The target was a DUF2969 domain-containing protein from Secundilactobacillus.

Target sequence: MSKKNRPIEVNIEEHEDAGVTITDVLVGQTKIGEVRPVEDRFDAKLEGESTMRFKTLDEAVESLLMKYNLHHG

Starting nanobody, numbered sequentially along the chain: QVQLQESGGGLVQAGGSLRLSCAASGSISSKPQMGWYRQAPGKQRELVAVILNDLTDYADSVKGRFTISRDNAKNTVYLQMDSLRPEDTAVYYCNALDIYNRGTSYWGQGTQVTVSS

The predicted pose of the binder on its target:
Amino acid sequence: MSKKNRPIEVNIEEHEDAGVTITDVLVGQTKIGEVRPVEDRFDAKLEGESTMRFKTLDEAVESLLMKYNLHHG
Amino acid sequence: QVQLQESGGGLVQAGGSLRLSCAASGSISSKPQMGWYRQAPGKQRELVAVILNDLTDYADSVKGRFTISRDNAKNTVYLQMDSLRPEDTAVYYCNALDIYNRGTSYWGQGTQVTVSS
């Protein structure tokens, strides 16, 4: 059995931008994107890509991670 | 521990179809990202398709031809491959990743897909 381990350190951090709490998603020390609440939804933006919109913060963060893994392995 | 077993590979003519299966055994985290990777001789391994809960995505080279799906009752992930081309020839690996618990990944042994002209 061949096992190739690829540990991915995911960190979820928050910061304020003009009174709005922004969720930052990091893989290792690299911020890969952020989630911004907009009205009753969450806008997820991966660096260099279009914004995606989700109903929940969890879906938004999961989408960023999935997209990141698709392009960066 | 998690063990992944791929099946469904083989030899197929261009334009044909194959369906790969990846059966998982053992404890899988509450939110595993499952995926299919492939590696052709002399090339780097590349991600083909990924599924996380209801979200799916694909490498550009396979969009419209490949479909990833999951049967949670059977702990099995599938890759339906249609309109196969010789450049799809590779060893296909199943991967499971726990992205919320510091990231441990598990790999299957791989299954060969060969697409002849």

All structures and changes in binding described here were computed, not measured.

The first design combined G103D and T104I in CDR3, and predicted affinity rose sharply. G103 had only grazed the target's R6, P7 and I8, whereas aspartate supplied a side chain that rested against P7. Position 104 lost its faint contact with target N5. Contacts also shifted elsewhere, with the binder's L47, L55 and I99 reaching the target's N69, E59 and M66, respectively. Neither substitution could be credited alone, and both were carried forward.

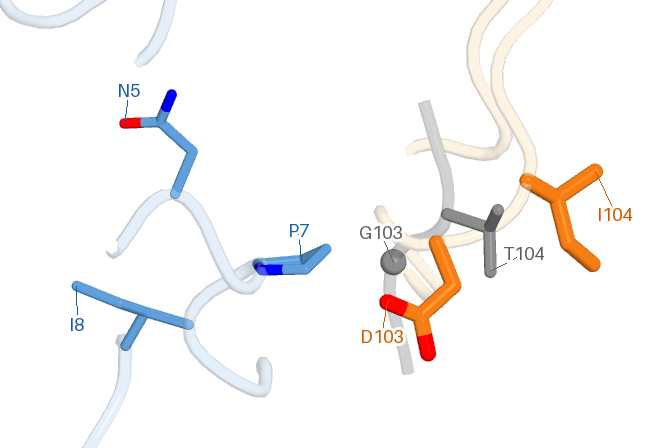
G103D and T104I near target N5, P7 and I8, with old side chains gray, new ones orange and target residues blue. The close-ups each come from a single predicted structure, whose polar contacts are dashed; some don't hold up in repeat predictions, and the text doesn't count them.

With L97R in CDR3, the modelled interface deteriorated greatly. Leucine had brushed target N69, and the longer arginine hydrogen-bonded to the backbone of target G73. However, the binder's L47, L55 and I99 lost their newly acquired contacts, which may have outweighed that bond in this setting.

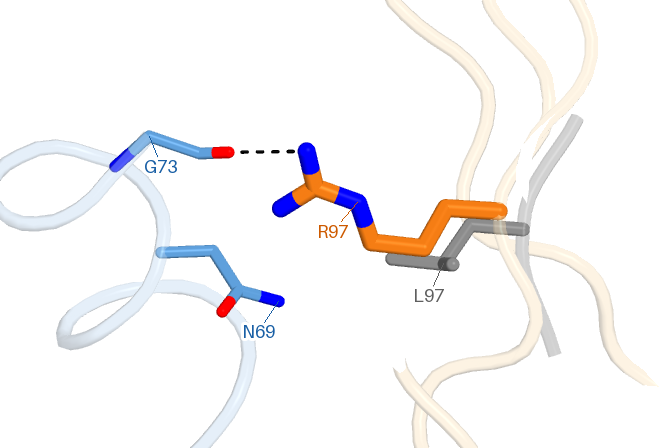
L97R beside target N69 and G73.

Pairing L97R with L55M in CDR2 left predicted affinity far below that of the best design so far. L55 had lain against the target's F54, E59 and M66; methionine met E62, S63 and M66 instead. Arginine again bonded to the backbone of target G73, and binder L47 again lost target N69. Since L97R had been costly alone, the result said little about methionine.

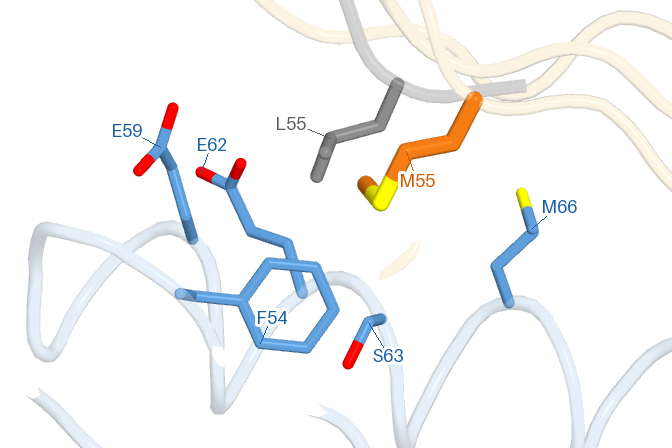
L55M with target F54, E59, E62, S63 and M66.

The next design carried I51L, D57M and Y58F in CDR2, and predicted affinity fell steeply. The nanobody could no longer be placed reliably on the target. I51 and Y58 had been marginal to the interface, but D57 had formed a salt bridge with target K67 and leaned on target L70. Removing its charge was a plausible cause, though not an isolated one.

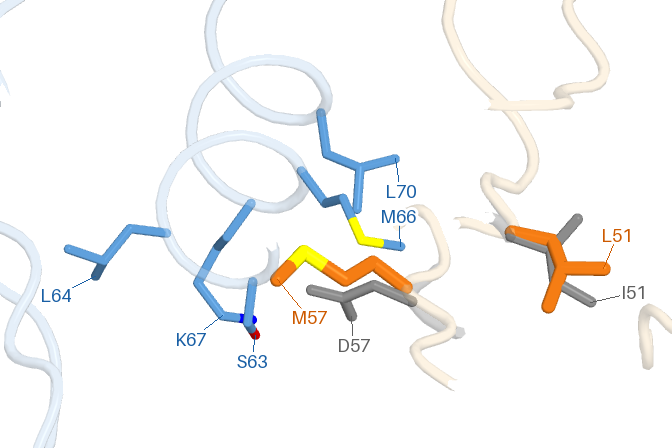
D57M and I51L overlaid on the earlier design's pose, near target S63, L64, M66, K67 and L70.

L52F, I99E and R102Y together made the modelled interface much worse, leaving no dependable binding arrangement. Previously, L52 had nestled against target E62 and M66, I99 had covered target L65 and M66, and R102 had hydrogen-bonded to target N69. A charge facing that nonpolar helical surface, a bulkier residue at 52 or the loss of arginine could each have contributed.

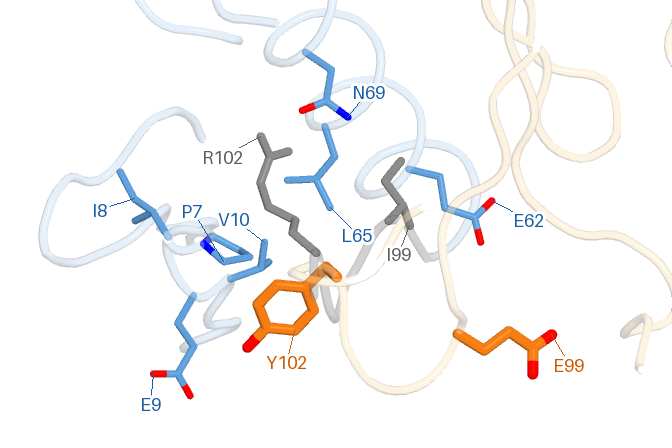
R102Y and I99E superimposed on the earlier pose, with target residues including V10, E62, L65 and N69.

Predicted affinity dropped heavily with D98L in CDR3. Neither side chain held a consistent contact with the target, yet the binder's L47, L55 and I99 lost their hold on target N69, E59 and M66. The effect was presumably indirect, perhaps through the shape of the loop.

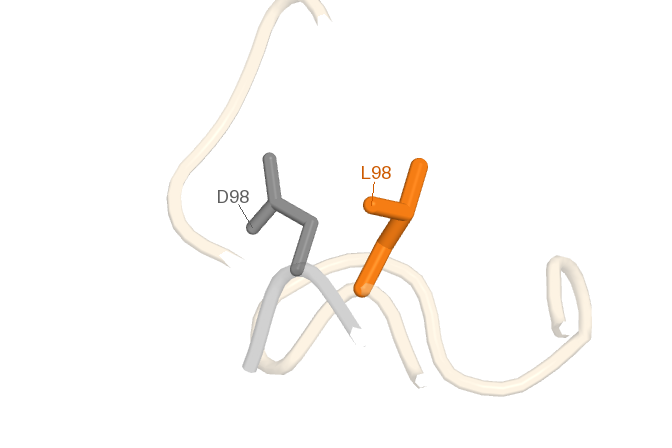
D98L, with no target residue near enough to draw.

A design with L97S, Y100I and R102F, all in CDR3, showed a large fall in predicted affinity. Its position on the target was uncertain. Y100 had sat against the target's V10, V61 and L65, a hydrophobic patch spanning strand and helix that isoleucine might cover less well than an aromatic ring. Phenylalanine also lacked the polar group with which R102 could bond to target N69.

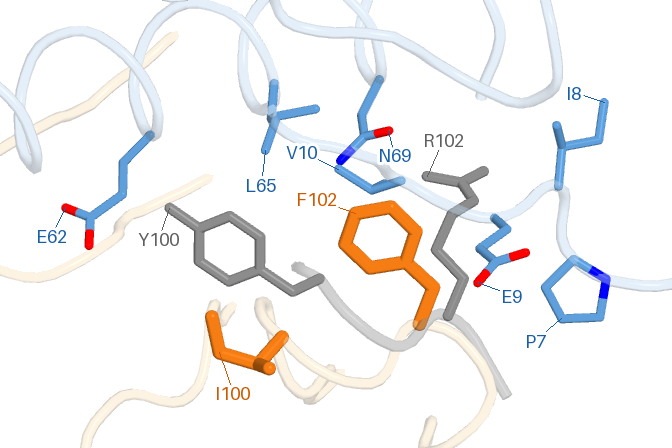
R102F and Y100I placed on the earlier pose, near target residues including V10, E62, L65 and N69.

On introducing A59V in CDR2, the modelled interface deteriorated. Alanine and valine both merely skimmed target L70, so the contacts did not explain the loss.

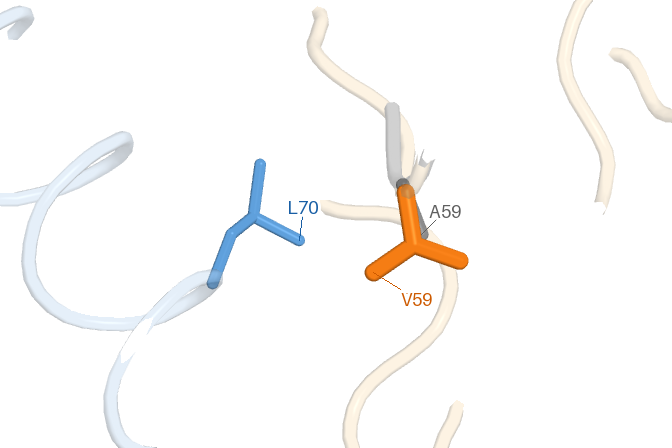
A59V next to target L70.

D57L alone lowered predicted affinity drastically, and no trustworthy complex emerged. Leucine is similar to aspartate in shape and might have suited target L70, but it cannot pair with the positive charge of target K67. This suggested that position 57 needed polarity more than extra hydrophobic surface.

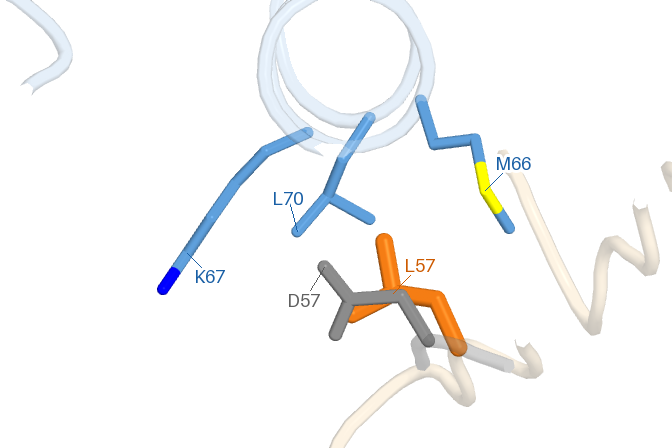
D57L facing target M66, K67 and L70.

When P32T, L55M and R102Q were combined, one in each CDR, the modelled interface improved. This time the flexible methionine kept leucine's contacts with target F54, E59 and M66 while adding E62 and S63. Position 102 exchanged its hydrogen bond to target N69 for contact with target V10, and position 32 remained away from the interface. Binder Y100 also gained packing and a hydrogen bond with target E62, although binder V50 lost target L70. Broader coverage of the helix may have helped, but the credit belonged to the set, which was carried forward.

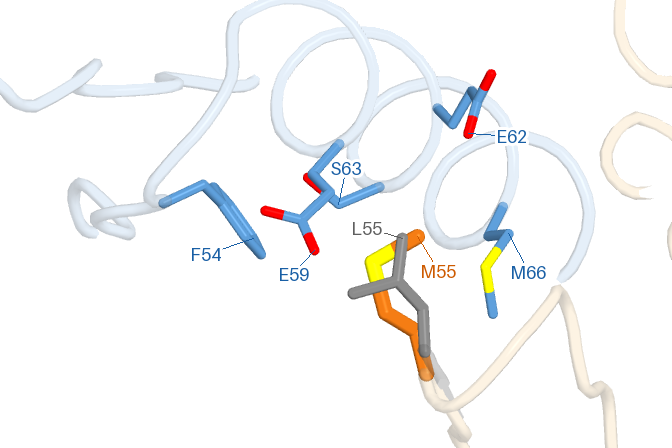
L55M among target F54, E59, E62, S63 and M66.

A59F left predicted affinity essentially unchanged. Even the large ring made only glancing contact with target L70, as alanine had. Elsewhere, binder D103 shifted from target P7 to I8, and binder I99 lost target M66. Alanine was retained.

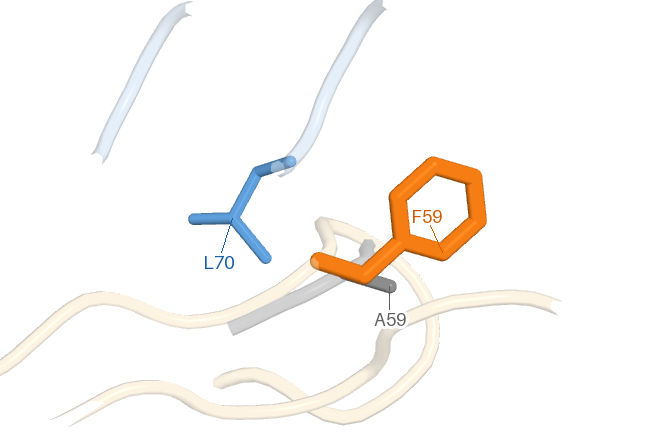
A59F alongside target L70.

Predicted affinity fell with S30G and D57N. Position 30 had no lasting contact before or after. Asparagine preserved the contact with target L70 but gave up the salt bridge to K67. Although S30G could have contributed, this agreed with the earlier substitutions at 57 in pointing to the negative charge.

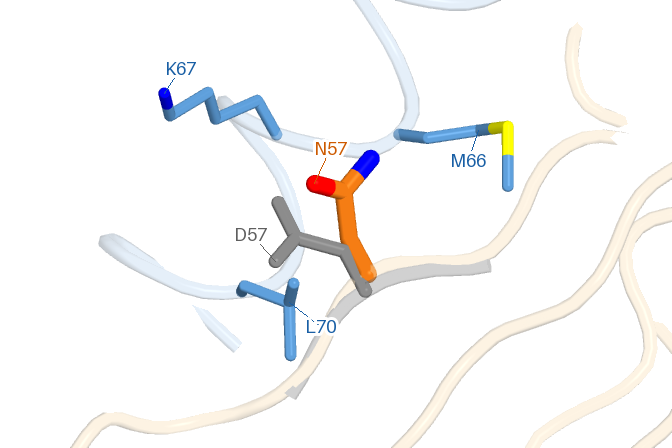
D57N with target M66, K67 and L70.

L97R was then made on the best design so far, which now included T32, M55 and Q102, and predicted affinity rose. Like leucine, the arginine lightly touched target N69, and it approached G73 without bonding to it. Instead, the binder's framework Y37 settled against target G73 and hydrogen-bonded to its backbone, while binder V50 regained target L70. The benefit thus appeared indirect and dependent on the surrounding sequence, since the same substitution had been costly earlier. R97 was kept.

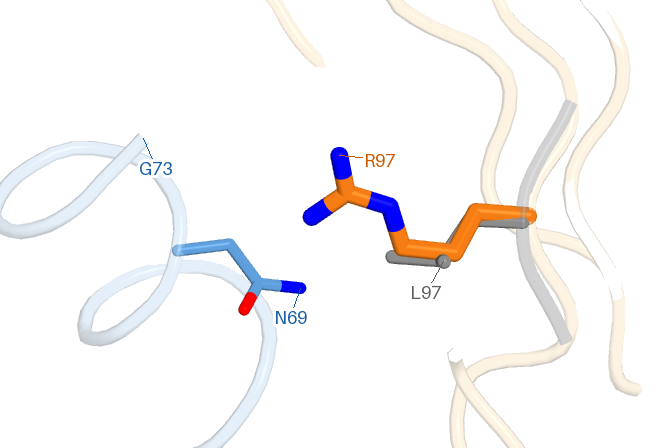
L97R close to target N69 and G73.

The modelled interface deteriorated severely with T56I, I99K and Q102L, and the binding geometry became unreliable. T56 had scarcely reached target M66, whereas I99 had rested on L65 and M66. In the best design so far, Q102 hydrogen-bonded to target N69, which a leucine side chain cannot do. Both charges at 99 had now accompanied large losses, consistent with a hydrophobic requirement, though neither was tested alone.

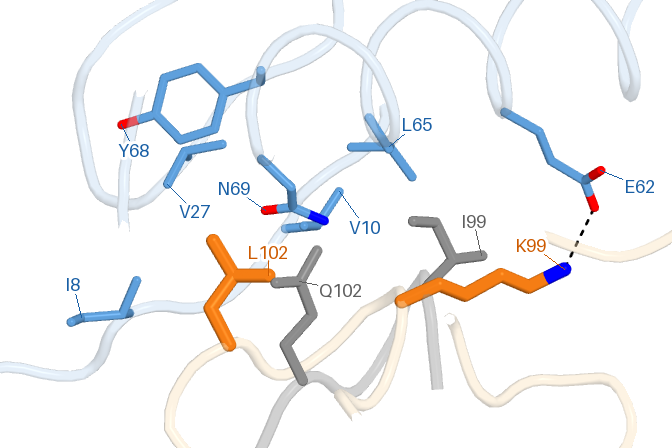
Q102L and I99K amid target residues including V10, L65, Y68 and N69.

Combining L52Y with D103W sent predicted affinity far lower. Tyrosine retained leucine's contacts with target E62 and M66 and added a hydrogen bond to E62. Tryptophan spread over target P7, I8 and E9, where D103 by then had no stable contact. However, binder K31 lost its salt bridge to target D58, and binder Y37 let go of target G73. The larger residues may have gained local contacts at the expense of the overall fit.

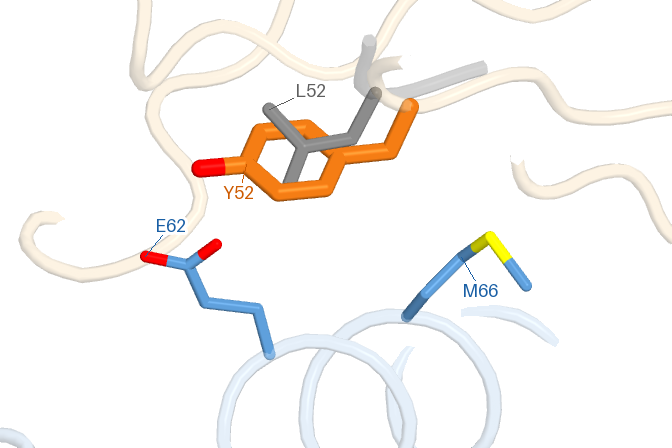
L52Y against target E62 and M66.

I51N, L52P and A59S in CDR2 produced a major decline in predicted affinity, with no credible placement on the target. Of the original residues, only L52 had made substantial contact, with target E62 and M66. Proline could have distorted the loop, and polar asparagine could have disturbed the nanobody's own packing.

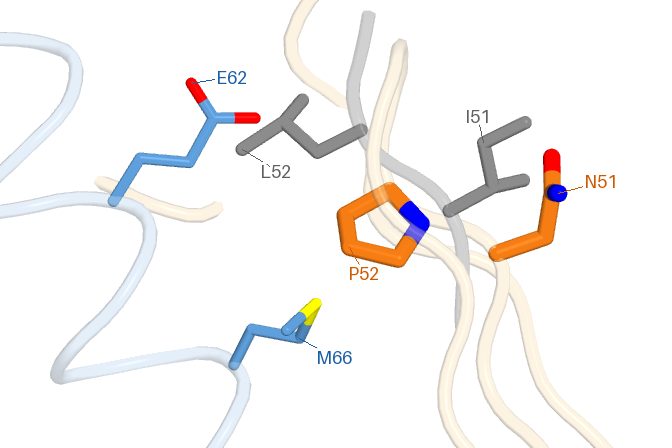
L52P and I51N near target E62 and M66.

With L52G alone, the modelled interface worsened dramatically, and the complex was poorly defined. Glycine removed the side chain that had covered target E62 and M66, and may also have loosened the loop.

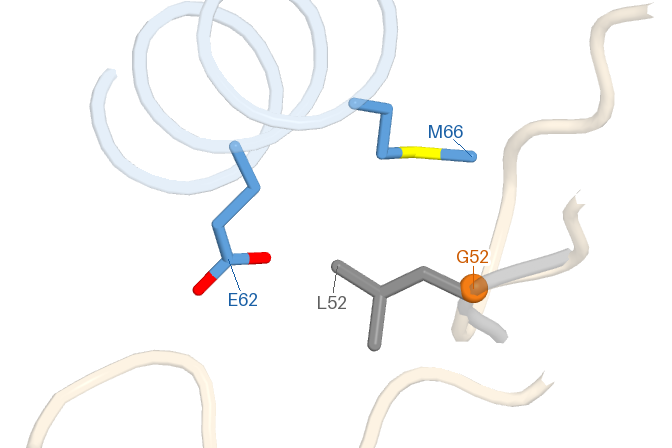
L52G mapped onto the earlier pose, beside target E62 and M66.

L52W also caused a steep fall in predicted affinity and left the binding orientation unresolved. Tryptophan was probably too bulky for leucine's place against target E62 and M66. Together with glycine, it suggested that this site required a particular size and shape.

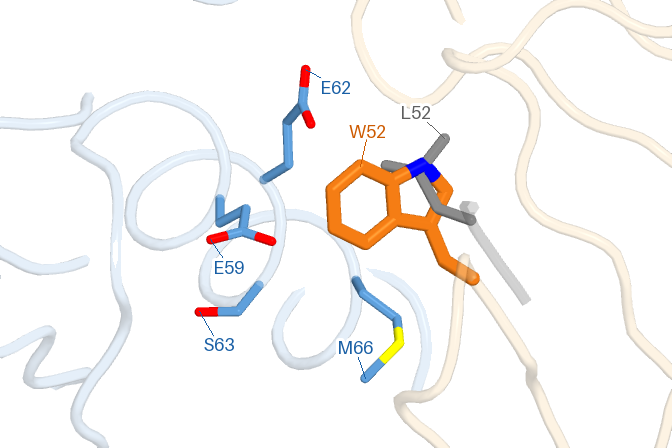
L52W with target E59, E62, S63 and M66.

The best design overall carried P32T, L55M, L97R, R102Q, G103D and T104I. Its interface was confidently modelled, and its predicted affinity was far above that of the starting nanobody.

Final sequence: QVQLQESGGGLVQAGGSLRLSCAASGSISSKTQMGWYRQAPGKQRELVAVILNDMTDYADSVKGRFTISRDNAKNTVYLQMDSLRPEDTAVYYCNARDIYNQDISYWGQGTQVTVSS

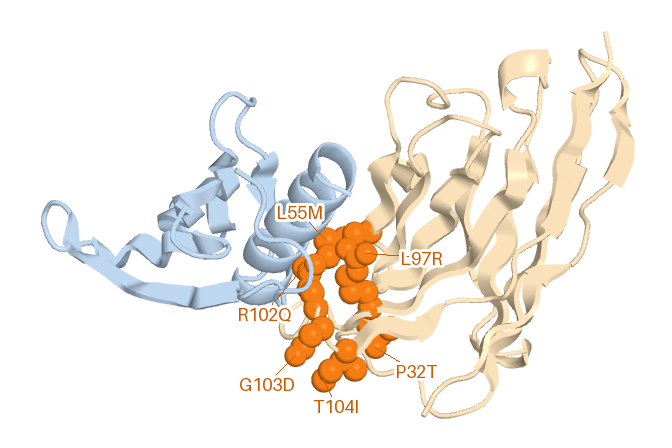
The final complex, with the target pale blue, the binder pale orange and side chains that differ from the start as orange spheres.

The predictions favored a binder that covered the target helix around L65, M66 and L70 with nonpolar side chains. On the binder, that meant a medium-sized leucine at 52, hydrophobic L47, V50 and I99, an aromatic Y100 reaching target I12, V61, E62 and L65, and a flexible M55 extending to target F54 and E59. Polar partners surrounded this core: binder D57 paired with target K67, binder K31 with target D58 and E62, binder Q33 and Q102 with target N69, and binder Y37 with the backbone of target G73. Single substitutions supported L52 and D57 most directly, while the other preferences rested on contacts or combined changes.

The predictions disfavored removing the negative charge at binder position 57, shrinking or enlarging L52, replacing D98 with leucine and, less certainly, placing a charge at 99. Extra bulk at 59 offered nothing, and arginine at 97 was favored only once T32, M55 and Q102 were present.